The target is a PRC-barrel domain-containing protein from Sphingomonas: MSDTPETNSLLVTARVDGLKVRSRDGDSLGQVQAFMVEKGSGRTLYAVLSLGGFLGMGKSYYPLPFELIAYDATGDDYVVTIDRRVLEGGPSWASNAPEFTQAYADRVSNYYGLSAARVDRVPLA

The starting binder is a 126-residue nanobody: EVQLVESGGGLVQPGGSLRLSCAASGFTLRFYFMSWVRQAPGKGLEWIGRIFANGSTQYNPSLKSLVTISRDNSKNTLYLQMNSLRAEDTATYYCAREHLVGVPPGGPPIITMDYWGQGTTVTVSS

Predicted complex (target, then binder):
């Protein structure tokens, strides 16, 4: 009873503190607000990142497929493996978190094109 | 500074298996999307698959049953395992570093491959 989450979604939101997020270039981006874990498997499927704001005001929240971040034990932080511009253009909210239905999760994953692949050219010199 | 060096190519009989390696230097491999791409003689480039930062993989549907991508983060090395090889798998195999740079309206994100290895040649022949 006490171990069962109150949500009816396929995912459980695990709120966290103190997990910093940076770009590959080392620039601070914000923090991980939560991980979204699949109830059946225990796998982490998304991270919810908080970016921006002054003293917590004006923050925006970005769900990011877990494929797109890497934990760095040396800095004890997470590194986002996509450009900031791509992240900032993605699904987000400022105040009212969406219900994380399968349709919304699909929208997030589709925005990031996880199934798509392109080959631009032959090897560079 | 950034270098990718493929190895493990060679001559293999039809039905055989081969594991290719891609040693990365000058960057931390797990912080980038990494892909394998091949080019058969006289043909264009064919994307094989990709490994993401969290270790999950994505494959070209036509090759999915034949290949497995993995990596060893302690060695900063990417691998391509190929099985049940056929003559049409004869190609030069490249690893490439990629990143996702933009998302056009209504379309998939743009993926750019900014560094490539020199390639390793696999010949499948009896």
């Amino acid at each position: 009873m006490s171990d069962t989450p109150e949500t009816n979604s396929l995912l459980v939101t695990a709120r966290v503190d103190g997990l910093k997020v940076r770009s590959r270039d080392g620039d601070s981006l914000g923090q991980v607000q939560a991980f979204m874990v699949e109830k059946g498997s225990g796998r982490t499927l998304y991270a919810v990142l908080s970016l921006g704001g002054f003293l917590g005001m004006g923050k925006s929240y970005y769900p990011l497929p877990f494929e797109l971040i890497a934990y760095d034990a040396t800095g004890d932080d997470y590194v986002v493996t996509i450009d900031r511009r791509v992240l900032e253009g993605g699904p987000s909210w400022a105040s009212n978190a969406p219900e994380f239905t399968q349709a919304y999760a699909d929208r997030v994953s589709n925005y990031y094109g996880l199934s798509a692949a392109r080959v631009d050219r032959v090897p560079l010199a | 500074e950034v270098q990718l060096v493929e190895s493990g190519g060679g001559l293999v009989q039809p039905g055989g298996s081969l594991r290719l390696s891609c040693a990365a230097s000058g960057f931390t491999l797990r912080f980038y999307f990494m892909s394998w791409v091949r080019q058969a003689p006289g043909k264009g480039l064919e994307w094989i698959g990709r490994i993401f930062a969290n270790g999950s993989t994505q494959y070209n549907p036509s090759l999915k049953s034949l290949v497995t991508i993995s990596r060893d983060n302690s060695k900063n090395t990417l691998y391509l395992q190929m099985n049940s090889l056929r003559a049409e798998d004869t190609a030069t195999y490249y690893c490439a570093r990629e990143h996702l740079v933009g998302v056009p309206p209504g379309g998939p994100p743009i993926i750019t491959m900014d560094y490539w290895g020199q390639g390793t040649t696999v010949t499948v022949s009896s």

The site combines a strand and loop surface, including target Arg24, Glu67, Leu68, Ala70 and Thr81, with helical residues such as Arg85, Val86 and Tyr111. The nanobody's CDR1 and CDR2 loops lie mainly on the former, while CDR3 reaches the latter. Numbering is sequential along each chain and follows no antibody scheme.

All structures and binding effects described here are predicted by computation, and none is measured. Each mutant carries swaps in the template, meaning the best binder design so far.

## Mutant 1: G102L

Gly102 in CDR3 only grazes target Val86. With leucine there, the mutant far outperforms the starting design in silico and becomes the template. Leu102 rests against target Arg85 and Val86, and the pose shifts: binder Pro109 moves from target Gly113 to Val86, binder Met113 reaches target Pro123, and binder Val103 leaves target Tyr111. Leucine probably buries nonpolar surface that glycine leaves exposed.

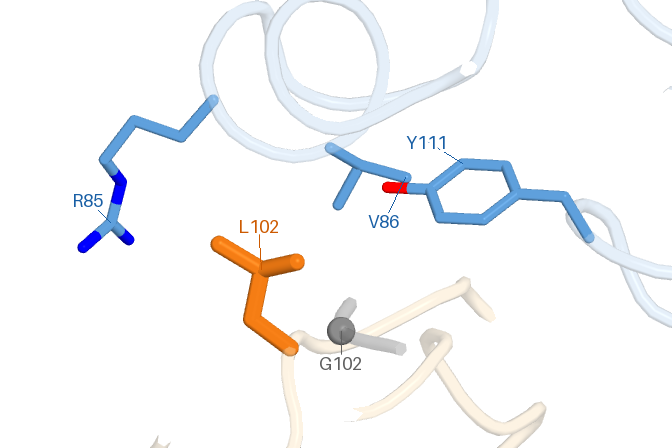
G102L beside target Arg85, Val86 and Tyr111, with the old side chain gray, the new one orange and target residues blue. Here and below, any dashes link polar atoms that lie close in one sampled model; the text goes by what most predictions agree on, which may be fewer bonds.

## Mutant 2: F31W and L102G

One swap enlarges Phe31, which lies on target Arg24, Ala70 and Val79; the other removes the leucine beside target Arg85 and Val86. Predicted binding is weaker. Trp31 adds target Asp72, but Gly102 gives up most of the helix contact. Losing leucine is the likely cause, although tryptophan's own effect is uncertain.

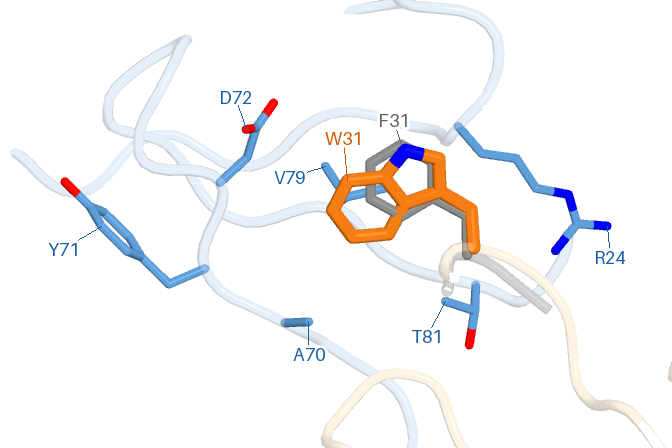
F31W with target Arg24, Ala70, Asp72 and Val79.

## Mutant 3: F33L and I111E

Phe33 in CDR1 contacts target Leu68, while Ile111 in CDR3 skims target Gly113 and Pro123. The double mutant underperforms in silico. Leu33 still meets target Leu68, but Glu111 finds no lasting partner, and the shifted binder loses contacts with target Arg24, Ile82 and Val119. A charge near nonpolar surface may be costly, though either swap could be responsible.

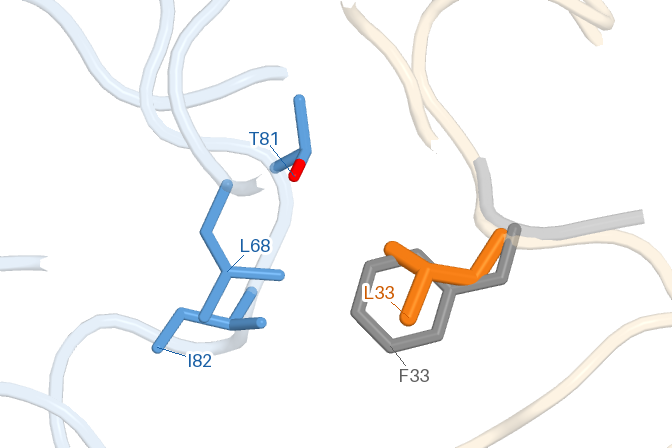
F33L with target Leu68, Thr81 and Ile82.

## Mutant 4: S56I and I111Q

Ser56 in CDR2 lightly touches target Glu67, as binder Ile111 does target Gly113 and Pro123. Swapping both leaves predicted binding about the same, and the template stays. Ile56 settles against target Glu67, Gln111 has no steady contact, and binder Ala53 loses its backbone hydrogen bond as the pose moves. Gains and losses may cancel.

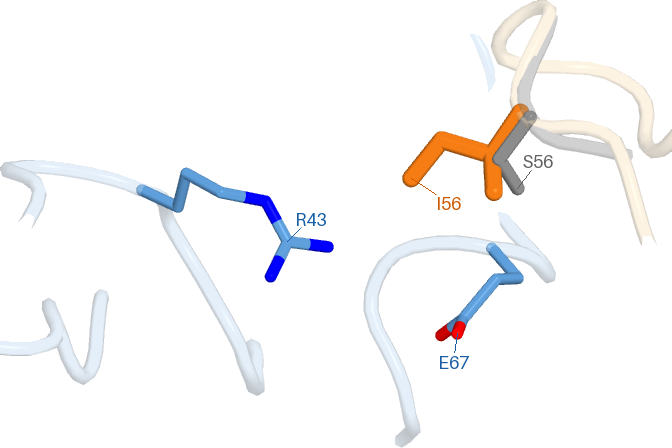
S56I with target Arg43 and Glu67.

## Mutant 5: A53P

Ala53 in CDR2 forms a backbone hydrogen bond with target Glu67 and touches target Ala70 and Thr81. The proline mutant roughly matches the template in silico and is not kept. Proline, which lacks an amide hydrogen, retains only the Thr81 contact. Binder Asn54 now bonds to the target Glu67 backbone, plausibly compensating.

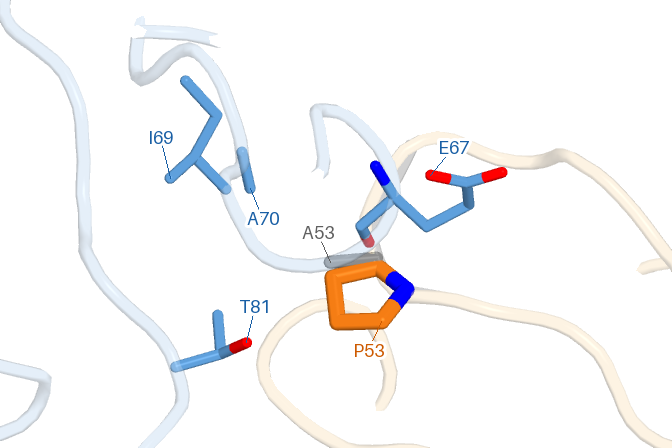
A53P with target Glu67, Ala70 and Thr81.

## Mutant 6: R50Q

Arg50 in CDR2 makes only glancing contact with target Arg118. With glutamine in its place, the nanobody is predicted to bind far more weakly. No reliable pose emerges, and so slight a contact does not explain the loss. Arginine may help support the binder's own loops.

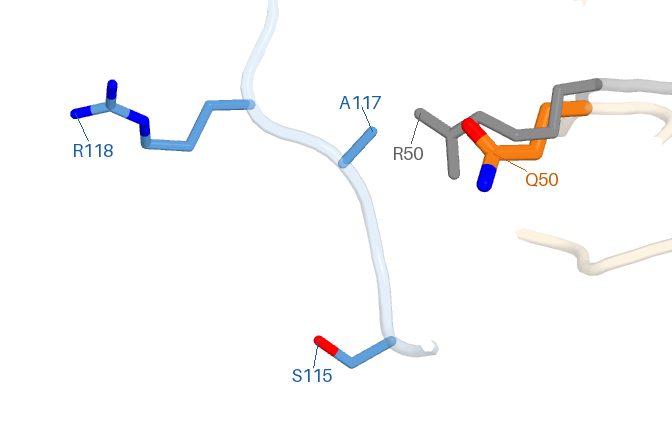
R50Q with target Ser115, Ala117 and Arg118.

## Mutant 7: F33S

This swap replaces the Phe33 ring, which rests on target Leu68, with a small polar group. The mutant outperforms the template in silico and takes its place. Ser33 hardly reaches target Leu68, so added contact cannot account for the gain. Perhaps the ring crowds neighbouring loops.

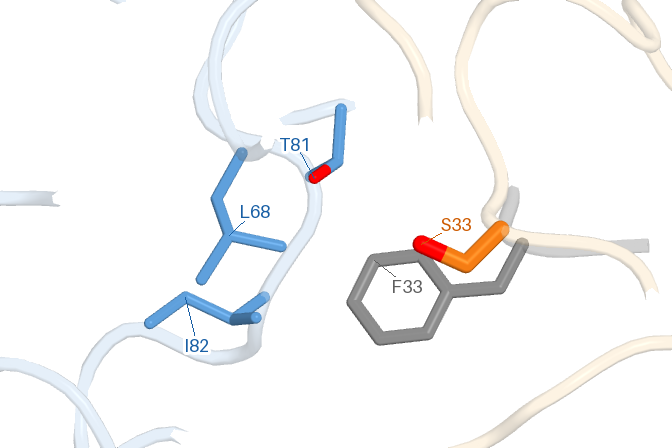
F33S with target Leu68, Thr81 and Ile82.

## Mutant 8: A53R and L102D

Charges replace binder Ala53, beside target Glu67 and Thr81, and binder Leu102, against target Arg85 and Val86. Predicted binding falls sharply, and the complex cannot be modelled with confidence. Arginine may be too bulky and aspartate poorly suited to covering a valine, but their effects cannot be separated.

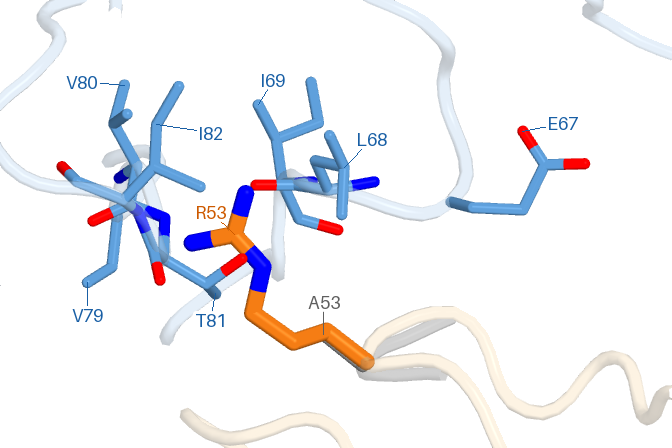
A53R laid onto the template's pose, with target Glu67, Leu68, Ile69 and Thr81.

## Mutant 9: F31L

In the current template, Phe31 spans target Arg24, Ala70, Asp72 and Val79. Leucine performs comparably in silico and is not carried forward. In a shifted pose it keeps target Arg24 and Val79, and its backbone hydrogen-bonds to that arginine. A smaller hydrophobic side chain apparently suffices.

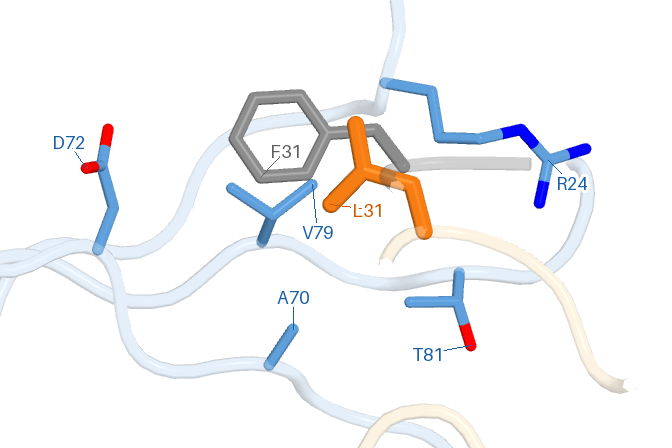
F31L with target Arg24, Ala70, Asp72 and Val79.

## Mutant 10: N54R

Asn54 in CDR2 lies against target Phe66 and Glu67, sharing a backbone hydrogen bond with the latter. The arginine mutant is predicted to bind more weakly. Arg54 bonds to the target Phe66 backbone, but binder positions 53 and 54 both lose their backbone bonds to target Glu67. That pairing seems worth more than the new bond.

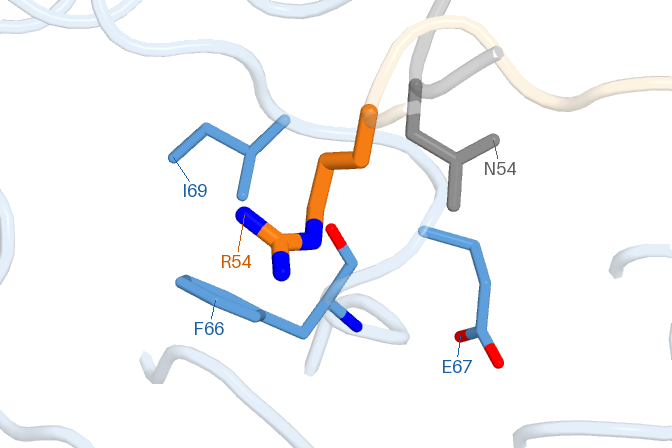
N54R with target Phe66, Glu67 and Ile69.

## Mutant 11: F31N

A polar amide replaces the Phe31 ring that covers target Arg24, Ala70, Asp72 and Val79. This mutant underperforms in silico. The pose shifts, and Asn31 retains only target Arg24 and Val79. Leucine touches the same pair without penalty, suggesting that nonpolar character, or leucine's backbone bond, makes the difference.

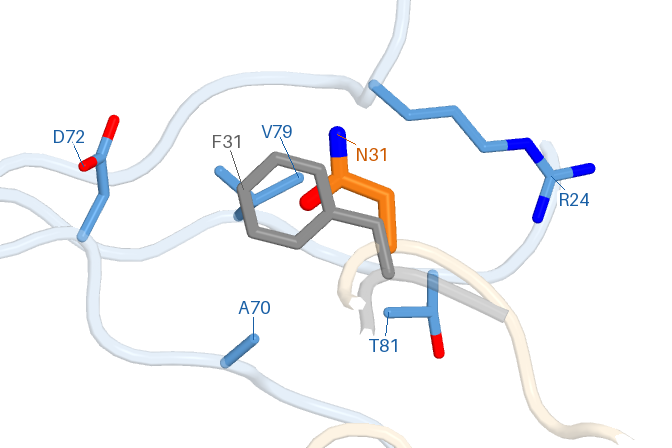
F31N with target Arg24, Ala70, Asp72 and Val79.

## Mutant 12: R30S and A53P

Arg30 in CDR1 forms a salt bridge with target Asp72 and bonds to the target Tyr71 backbone; binder Ala53 meets target Glu67 and Thr81. Together the swaps give tighter predicted binding, and both enter the template. Ser30 merely brushes target Ala70, while Pro53 sits against target Leu68 and Thr81. Proline may stiffen CDR2, and the salt bridge is apparently dispensable. A53P alone is neutral on an earlier template, which hints at a role for Ser30 without isolating it.

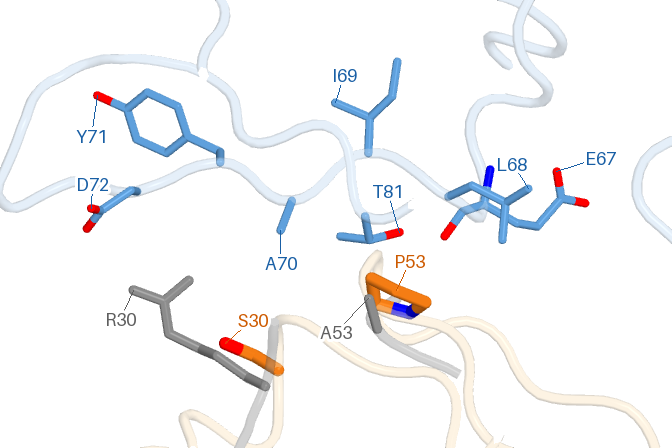
R30S and A53P with target Glu67, Leu68, Tyr71, Asp72 and Thr81.

## Mutant 13: L100G

Leu100 in CDR3 nestles among target Ile82, Val86 and Tyr112. Removing its side chain makes the mutant underperform severely in silico. No dependable pose remains, probably because glycine leaves this hydrophobic cluster uncovered and loosens the loop.

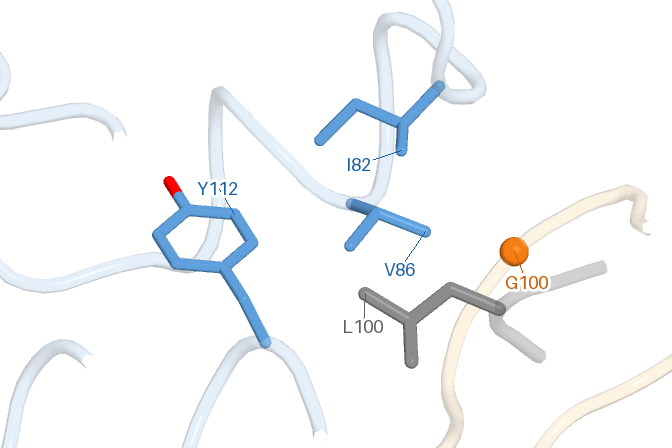
L100G with target Ile82, Val86 and Tyr112.

## Mutant 14: P53V

Valine replaces binder Pro53, which touches target Leu68 and Thr81. Modelled binding weakens. Val53 adds target Ile69 and Ala70 and restores the backbone bond to target Glu67, yet binder Met113 loses target Pro123. The local contacts do not explain the decline; a branched side chain may fit less comfortably than alanine or proline.

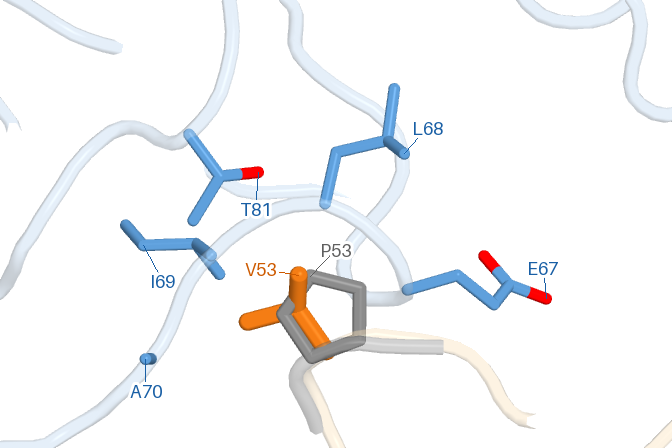
P53V with target Glu67, Leu68, Ile69, Ala70 and Thr81.

## Mutant 15: Y32V

Tyr32 in CDR1 leans on target Arg24. The valine mutant underperforms the template in silico. Val32 keeps that contact, but binder Phe31 loses its hold on the arginine and binder Met113 leaves target Pro123. New contacts with target Leu68, Asp72 and Leu114 evidently do not compensate. Tyrosine may help position target Arg24 against CDR1.

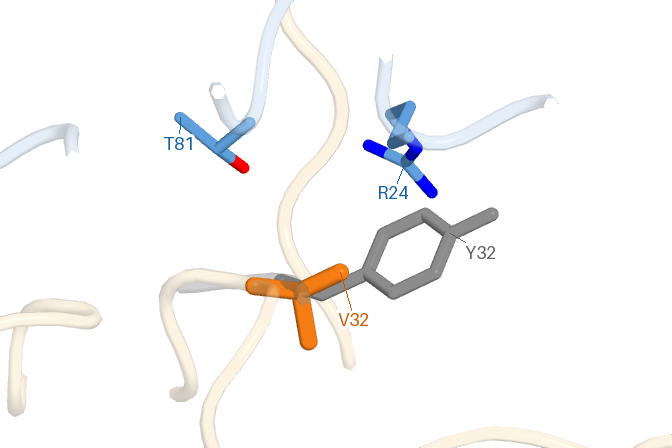
Y32V with target Arg24 and Thr81.

## Mutant 16: L102N

Binder Leu102, against target Arg85 and Val86, becomes a polar residue of similar size. The mutant is predicted to bind more weakly. Asn102 keeps only target Val86, and the shifted binder loses contacts with target Pro123 and Leu124. As with glycine, the likely shortfall is nonpolar surface against the helix.

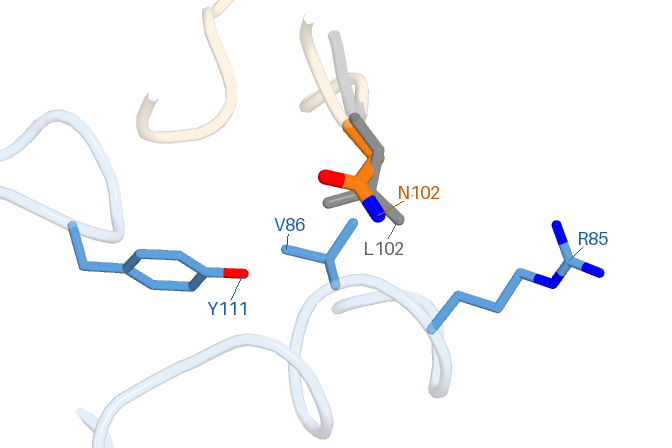
L102N with target Arg85, Val86 and Tyr111.

## The resulting design

Mutant 12 is the best overall. It carries R30S, F33S, A53P and G102L, has a confidently modelled interface, and far outperforms the start in silico.

Its sequence is: EVQLVESGGGLVQPGGSLRLSCAASGFTLSFYSMSWVRQAPGKGLEWIGRIFPNGSTQYNPSLKSLVTISRDNSKNTLYLQMNSLRAEDTATYYCAREHLVLVPPGGPPIITMDYWGQGTTVTVSS

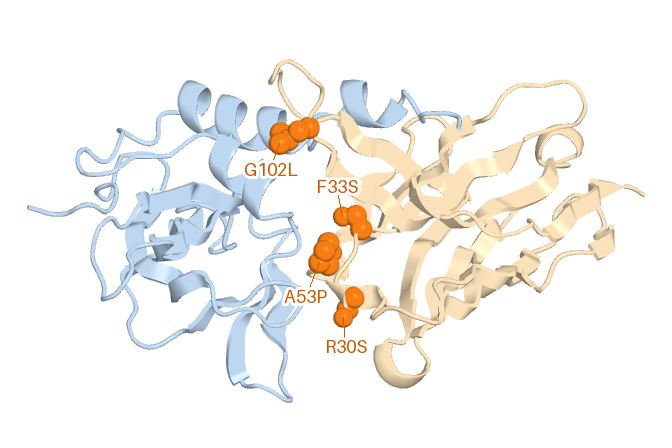
The final complex, with the target pale blue, the binder pale orange and side chains that differ from the start as orange spheres.

The predictions favor a hydrophobic CDR3 core, with binder Leu100 and Leu102 covering the surface around target Val86. In CDR1 they favor phenylalanine or leucine at 31 and tyrosine at 32, both against target Arg24, alongside a small serine at 33; position 30 needs no salt bridge. In CDR2 they favor alanine or proline at 53, Asn54 paired with the target Glu67 backbone, and Arg50, which bonds to the target Gly113 backbone in the final model.

The swaps to avoid, on these predictions, are glycine at binder position 100, glycine or polar residues at 102, asparagine at 31, valine at 32 or 53, glutamine at 50 and arginine at 54. Covering the target's nonpolar patches while preserving backbone pairing appears to matter more than simply adding contacts.